# Designing a nanobody against a Bizionia DUF4468 protein

The target is a DUF4468 domain-containing protein from Bizionia. Its site is largely helical, with aromatic and aliphatic side chains among charged ones, and takes in neighbouring loops.

Target sequence: MKKTKQLLFAITALITLNLFSQDISIHNNIALVNGKEYVSINKKKSDEYSISSLKTNEKNIVVKTNKRFNTYKNEYVLLPTVTFVDLNKTWDFETESITNEKDVIRFIYNLKIVSLSGEVNKEMALEYYDYFEKQSKTQSQN

Starting nanobody: EVQLVESGGGLVQAGGSLRLSCVASGITLSDRIMAWYRQPPGNERDWVATILGKRVNYADSVKGRFTVSRDNAKNTLYLQMNSLEPEDTATYYCWDFNKNIWGQGTLVTVSS

Co-folded model of the target and the binder:
Amino acid sequence: MKKTKQLLFAITALITLNLFSQDISIHNNIALVNGKEYVSINKKKSDEYSISSLKTNEKNIVVKTNKRFNTYKNEYVLLPTVTFVDLNKTWDFETESITNEKDVIRFIYNLKIVSLSGEVNKEMALEYYDYFEKQSKTQSQN
Amino acid sequence: EVQLVESGGGLVQAGGSLRLSCVASGITLSDRIMAWYRQPPGNERDWVATILGKRVNYADSVKGRFTVSRDNAKNTLYLQMNSLEPEDTATYYCWDFNKNIWGQGTLVTVSS
């Protein structure tokens, strides 16, 4: 049971954490969401890694980090190119919220693209692929 | 500078209805990927629904009872909750994918 002063201090800290992100961590090649194991990450190269099901060890996603020009910042940035292996679909994410491994994990978790069992929801992945393709064309066209 | 503010939570009897609002500032909500999540007391944050343009995907536990809509003129995302059950008791959060920003939440308590 928390005291009033300690509660106020803890509430401020908890509200700040809850307002900005879920707890995503990577330990021993395992990605955890809120302290629970989610998927495994296997780095093959400095610019490439795969995401696999912990249950089946099936490689579902390959991510390659590429140098891309960001028109909003007027500079080059490192952004992921994501390939869903079973769908044979590759897409570029042009979003401010996806730049590193933890961001990719947050993306596939929060959008329910990859289930808690580590399986790809193919229908949702294709829906998001179509949406991001449409969004990319809109941003590149005046 | 970007903020999401949820409201509309409260105490309601089982079988009742509530409409939650998520008002955005600093961004324009139209055509953005946004979601509703909920965190039951003592549990993890659970996905409720995601709006993707005009399409909405729902968690199985809320399909047919909850409806997400967006009012671009008011820059507001809504969650209409019908046929509420005690298991729906939670703090409800809205989330913006692009900025990875959450609101502060609004508490819904469903009494039996």

None of these binders was made or assayed, so structures and outcomes alike are computed. Numbering is sequential along each chain and follows no antibody scheme. Each variant mutates the incumbent, the best binder so far, and the contact partners named belong to the target.

## Variant 1

Q: Binder L52, in CDR2, lies against target Y128 and Y131. Would you expect L52F to loosen the binder's hold?

A: No, the predicted hold tightens, and this becomes the incumbent. F52 keeps both tyrosines and adds E127, so its ring probably covers this helical surface more fully.

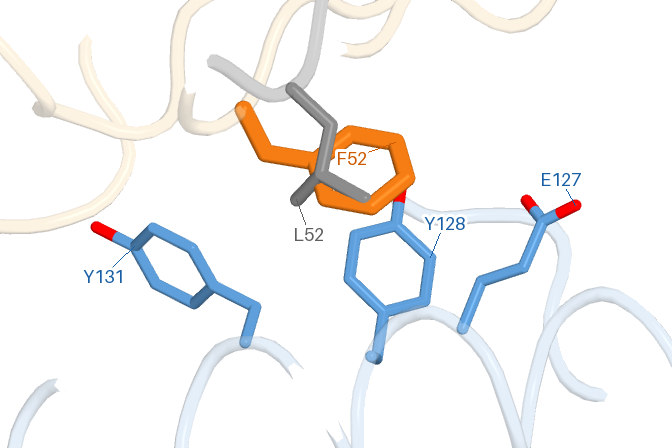
L52F beside target E127, Y128 and Y131, with the old side chain gray, the new orange and target residues blue. Each close-up shows one of several predicted models, with close polar atoms joined by dashes; only those that persist from model to model count as bonds in the text.

## Variant 2

Q: Binder D31 (CDR1) hydrogen-bonds to target Y131, N57 (CDR2) to E127, and N98 (CDR3) to T95 and S97. What should D31N, N57F and N98H do to binding?

A: They are predicted to strengthen it, and all carry forward. N31 adds a hydrogen bond to Q135, H98 makes one to Y131, and F57 covers M124, E127 and Y128. Any of these could contribute.

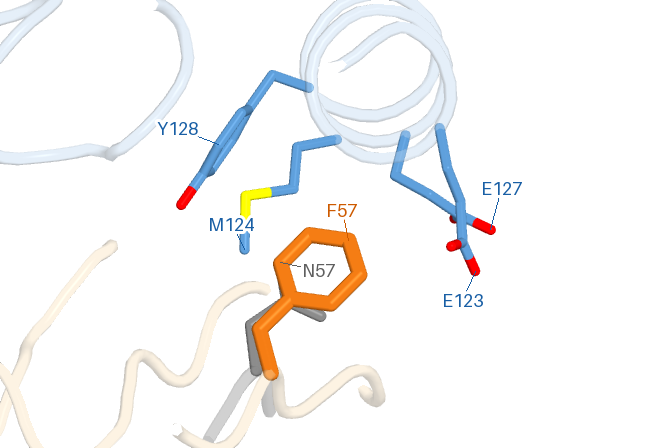
N57F beside target M124, E127 and Y128.

## Variant 3

Q: Binder I33 (CDR1) touches target Y128, Y131 and F132, R55 (CDR2) pairs with E127, and F57 covers M124, E127 and Y128. Do I33Y, R55K and F57G bring stronger binding?

A: No, predicted binding weakens greatly, and no reliable pose emerges. Tyrosine may crowd the aromatic cluster, while glycine gives up a packing side chain.

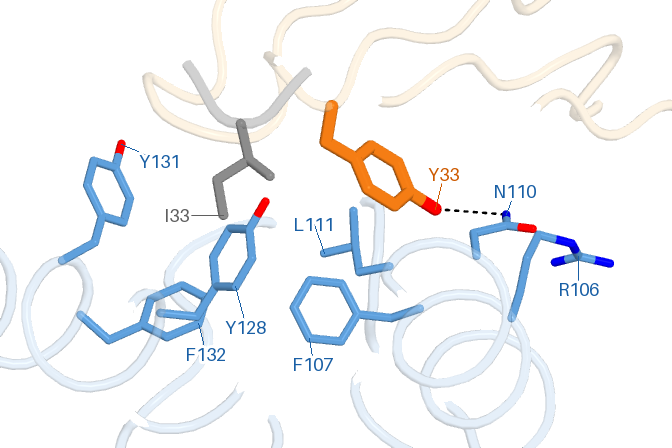
I33Y beside target Y128, Y131 and F132.

## Variant 4

Q: Binder F52 touches target E127, Y128 and Y131, H98 hydrogen-bonds to Y131, and K99 lacks a steady partner. Will F52L, H98F and K99E let the binder engage more strongly?

A: No, less strongly, as modelled. L52 keeps the same neighbours, while F98 meets Y131 and F132 but loses hydrogen bonds to Y131 and S97. That loss or the reversal of L52F could be responsible.

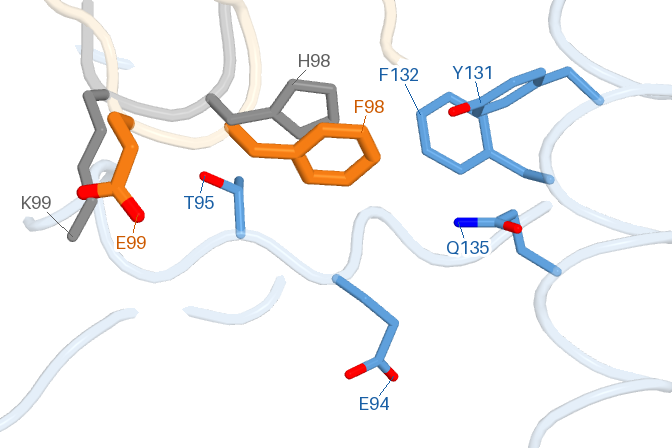
H98F and K99E beside target T95, Y131 and F132.

## Variant 5

Q: Binder T50 and G53 (CDR2) graze target Y128 and Y131 respectively, and W95 (CDR3) rests on F107, N110 and L111. Do T50V, G53R and W95Y leave binding intact?

A: No, they severely impair predicted binding. In a shifted pose, V50 meets L111, R53 pairs with E127 and Y95 bonds to S97, while binder N31 loses its hydrogen bonds. The new contacts apparently cannot replace the old fit.

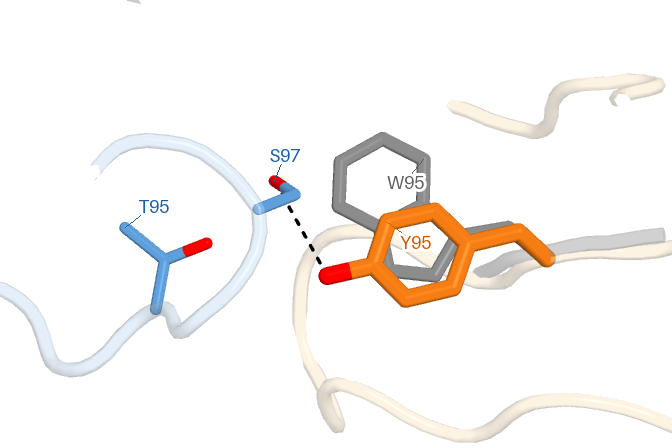
W95Y, overlaid, beside target T95 and S97.

## Variant 6

Q: Binder N31 hydrogen-bonds to target Q135 and, through backbone, Y131. Does N31E hurt or help?

A: Neither, by prediction, so variant 2 remains the incumbent. The backbone bond survives and the Q135 bond goes, suggesting that the latter matters little.

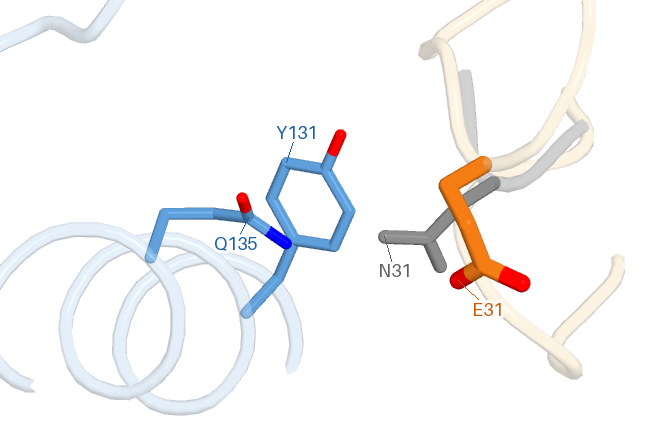
N31E beside target Y131 and Q135.

## Variant 7

Q: Binder I33 nestles against target Y128, Y131 and F132. Would you expect I33R to loosen the hold?

A: Yes, the computed hold loosens drastically, leaving no trustworthy pose. A long, charged side chain probably fits poorly where a compact, nonpolar one sat among rings.

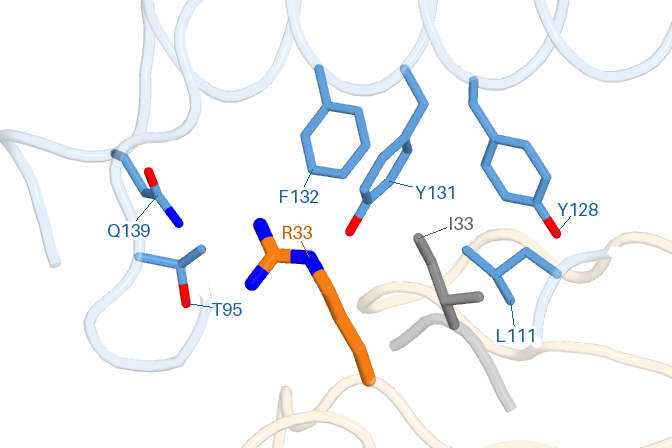
I33R beside target Y128, Y131 and F132.

## Variant 8

Q: Binder F52 lies on target E127, Y128 and Y131, R55 pairs with E127, and N100 (CDR3) touches R106 and F107. What should F52Y, R55Y and N100D do to binding?

A: They are predicted to weaken it greatly. The binder cannot be placed reliably, so blaming the removed salt bridge is only a guess.

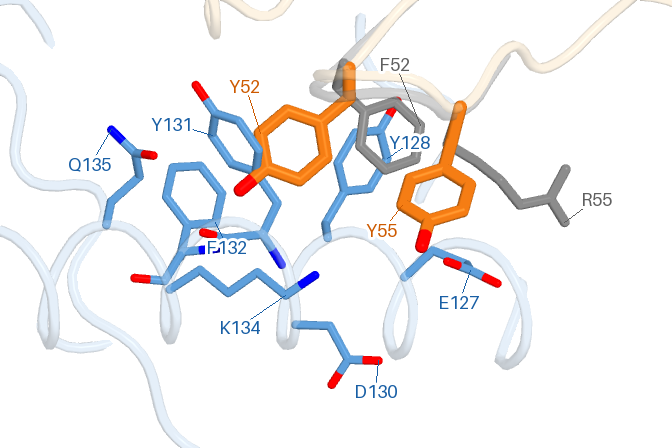
F52Y and R55Y, overlaid, beside target E127, Y128 and Y131.

## Variant 9

Q: Binder N100 sits against target R106 and F107. Does N100H bring stronger binding than the incumbent's?

A: No, modelled binding weakens. H100 gains a hydrogen bond to R106 but leaves F107, perhaps because its ring fits less well than the small amide.

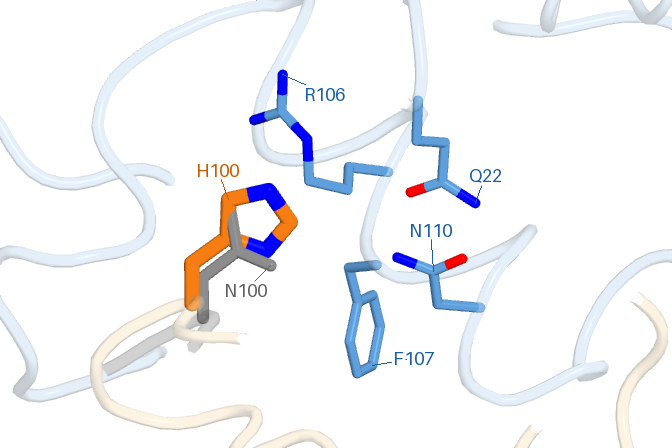
N100H beside target R106 and F107.

## Variant 10

Q: Binder W95 covers target F107, N110 and L111. Will W95A let the binder engage more strongly?

A: No, far less strongly, by prediction. A95 has no lasting contact and the binder sits differently, suggesting that bulk here supports the pose.

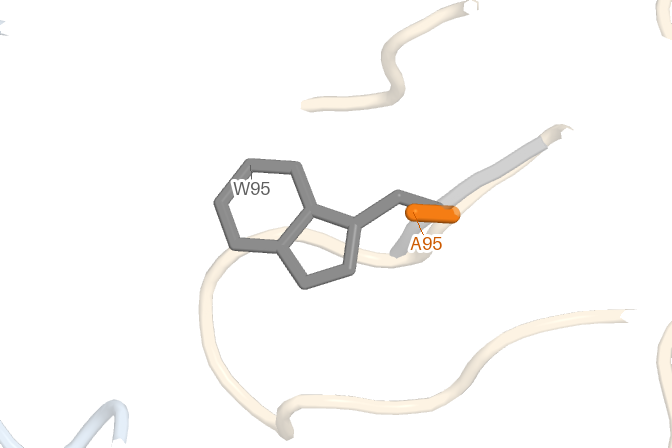
W95A, with the two binders overlaid.

## Variant 11

Q: Binder R32 (CDR1) grazes target Y131, F57 covers M124, E127 and Y128, and F97 (CDR3) touches T95, I98, F107, L111 and F132. Do R32H, F57L and F97L leave binding intact?

A: Yes, and predicted binding improves, making this the incumbent. H32 has no steady partner, L57 keeps its neighbours, and L97 retains F107 and L111 while gaining a backbone hydrogen bond to S97. Binder T50 also bonds to Y128. The leucines may let the interface settle better, though no mutation is tested alone.

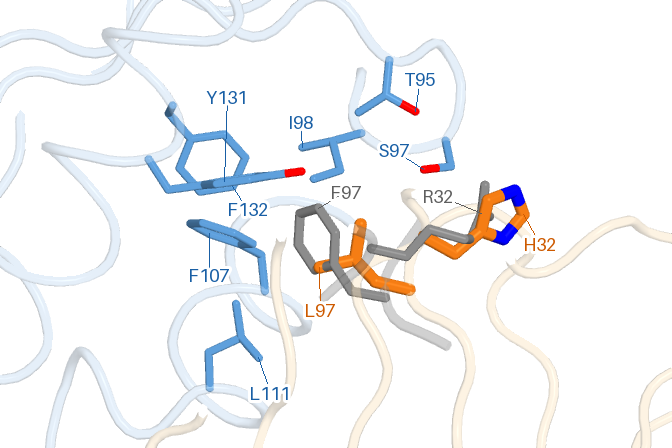
F97L and R32H beside target S97, F107, L111 and Y131.

## Variant 12

Q: Binder L97 touches target F107 and L111 and bonds to S97. Does L97I hurt or help?

A: It hurts predicted binding badly. The pose shifts, I97 keeps L111 but bonds to R106, and binder framework residues Y37 and E44 lose their bonds to N110 and K36. Branching nearer the backbone probably misfits here.

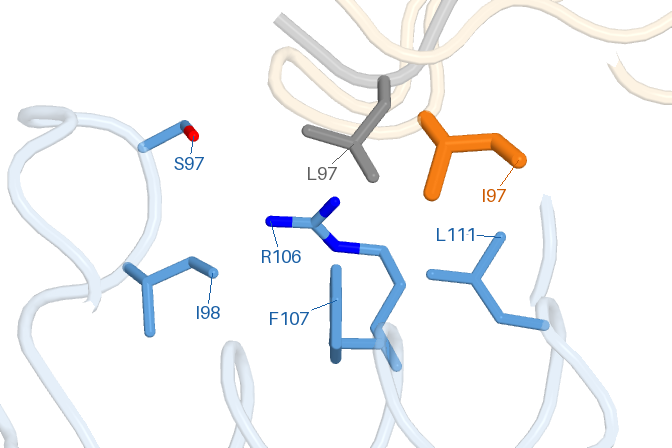
L97I beside target S97, R106, F107 and L111.

## Variant 13

Q: Binder I33 touches target Y131 and F132, R55 pairs with E127 and D130, and W95 meets N110. Would you expect I33L, R55V and W95Y to loosen the hold?

A: Yes, the modelled hold loosens greatly, with no dependable pose. Valine cannot form the salt bridges, but the other mutations may share the blame.

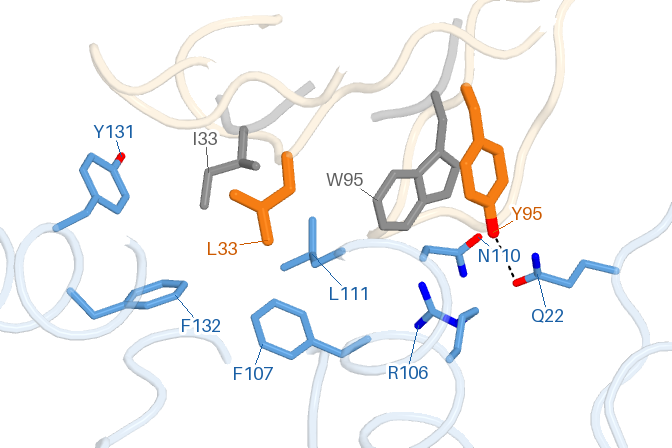
I33L and W95Y beside target N110, Y131 and F132.

## Variant 14

Q: Binder F52 covers target E127, Y128 and Y131, G53 grazes Y131, and R55 pairs with E127 and D130. What should F52Y, G53L and R55I do to binding?

A: They are expected to weaken it sharply. The pose shifts, taking Y52 to F107, L111 and F132, while L53 meets Y131 and I55 meets E127 and Y128. This packing seemingly cannot offset the lost salt bridges.

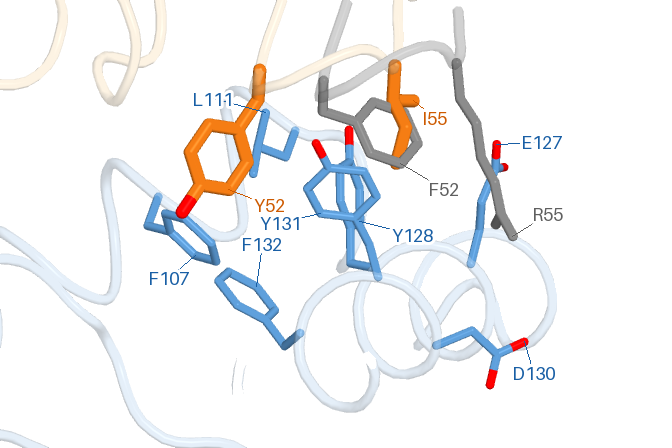
F52Y and R55I beside target F107, E127 and D130.

## Variant 15

Q: Binder W95 rests on target N110. Does W95F bring stronger binding?

A: No, predicted binding roughly matches the incumbent's, and W95 stays. F95 still meets N110, so a smaller nonpolar ring seems sufficient.

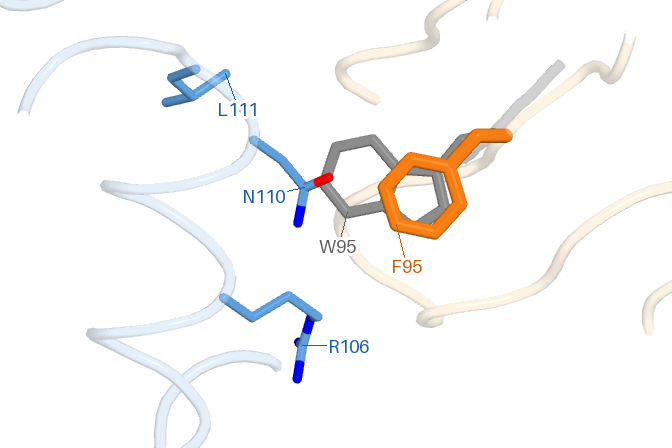
W95F beside target R106, N110 and L111.

## Variant 16

Q: Binder F52 touches target E127, Y128 and Y131, G53 skims Y131, and N100 meets R106. Will F52Y, G53P and N100I let the binder engage more strongly?

A: No, far less strongly, as computed. Proline might distort CDR2, but without a reliable pose the contacts offer no explanation.

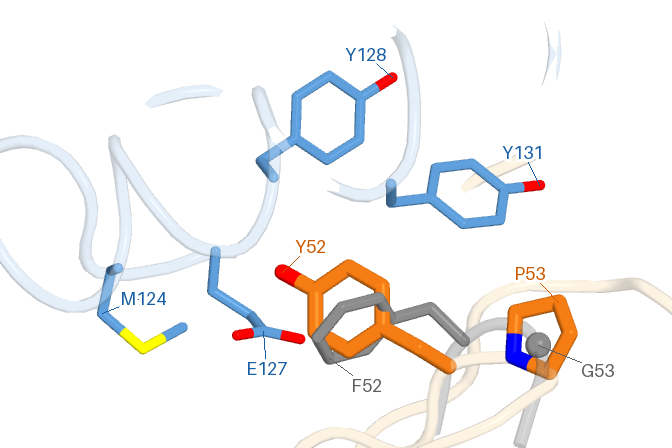
F52Y and G53P beside target E127, Y128 and Y131.

## Variant 17

Q: Binder F52 covers target E127, Y128 and Y131, H98 has a backbone bond to S97, and N100 touches R106. Do F52L, H98Q and N100A leave binding intact?

A: No, they impair predicted binding. Q98 keeps the bond, but L52 loses E127 and A100 loses R106, so reduced packing is a plausible cause.

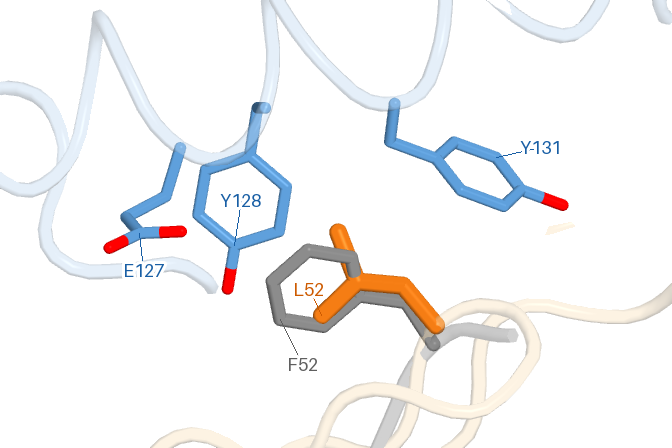
F52L beside target E127, Y128 and Y131.

## What the target wants

The best design is variant 11, predicted to bind far better than the start. It carries D31N, R32H, L52F, N57L, F97L and N98H.

Final sequence: EVQLVESGGGLVQAGGSLRLSCVASGITLSNHIMAWYRQPPGNERDWVATIFGKRVLYADSVKGRFTVSRDNAKNTLYLQMNSLEPEDTATYYCWDLHKNIWGQGTLVTVSS

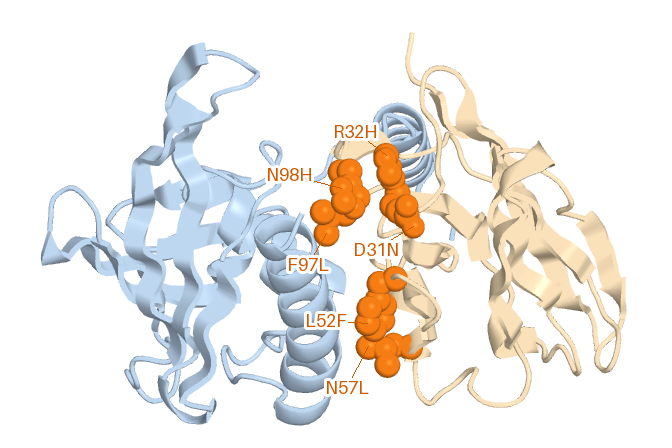
The final complex, with the target pale blue, the binder pale orange and side chains changed from the start as orange spheres.

The predictions favor nonpolar binder side chains on the target helix running from M124 to F132: isoleucine at 33, phenylalanine at 52, and leucine or phenylalanine at 57. Beside them, binder R55 pairs with target E127 and D130. Near target F107, N110 and L111, they favor tryptophan or phenylalanine at binder position 95 and leucine at 97, with asparagine at 100 against target R106. Binder Y37, E44 and W47 add framework contacts, and CDR3 makes backbone hydrogen bonds to target S97.

Single mutations argue against arginine at 33, leucine at 52, alanine at 95, isoleucine at 97 and histidine at 100. Tyrosine at 52 or 95 and replacements of binder G53 or R55 always fare poorly in the predictions, but they appear only alongside other mutations, so their individual costs remain uncertain.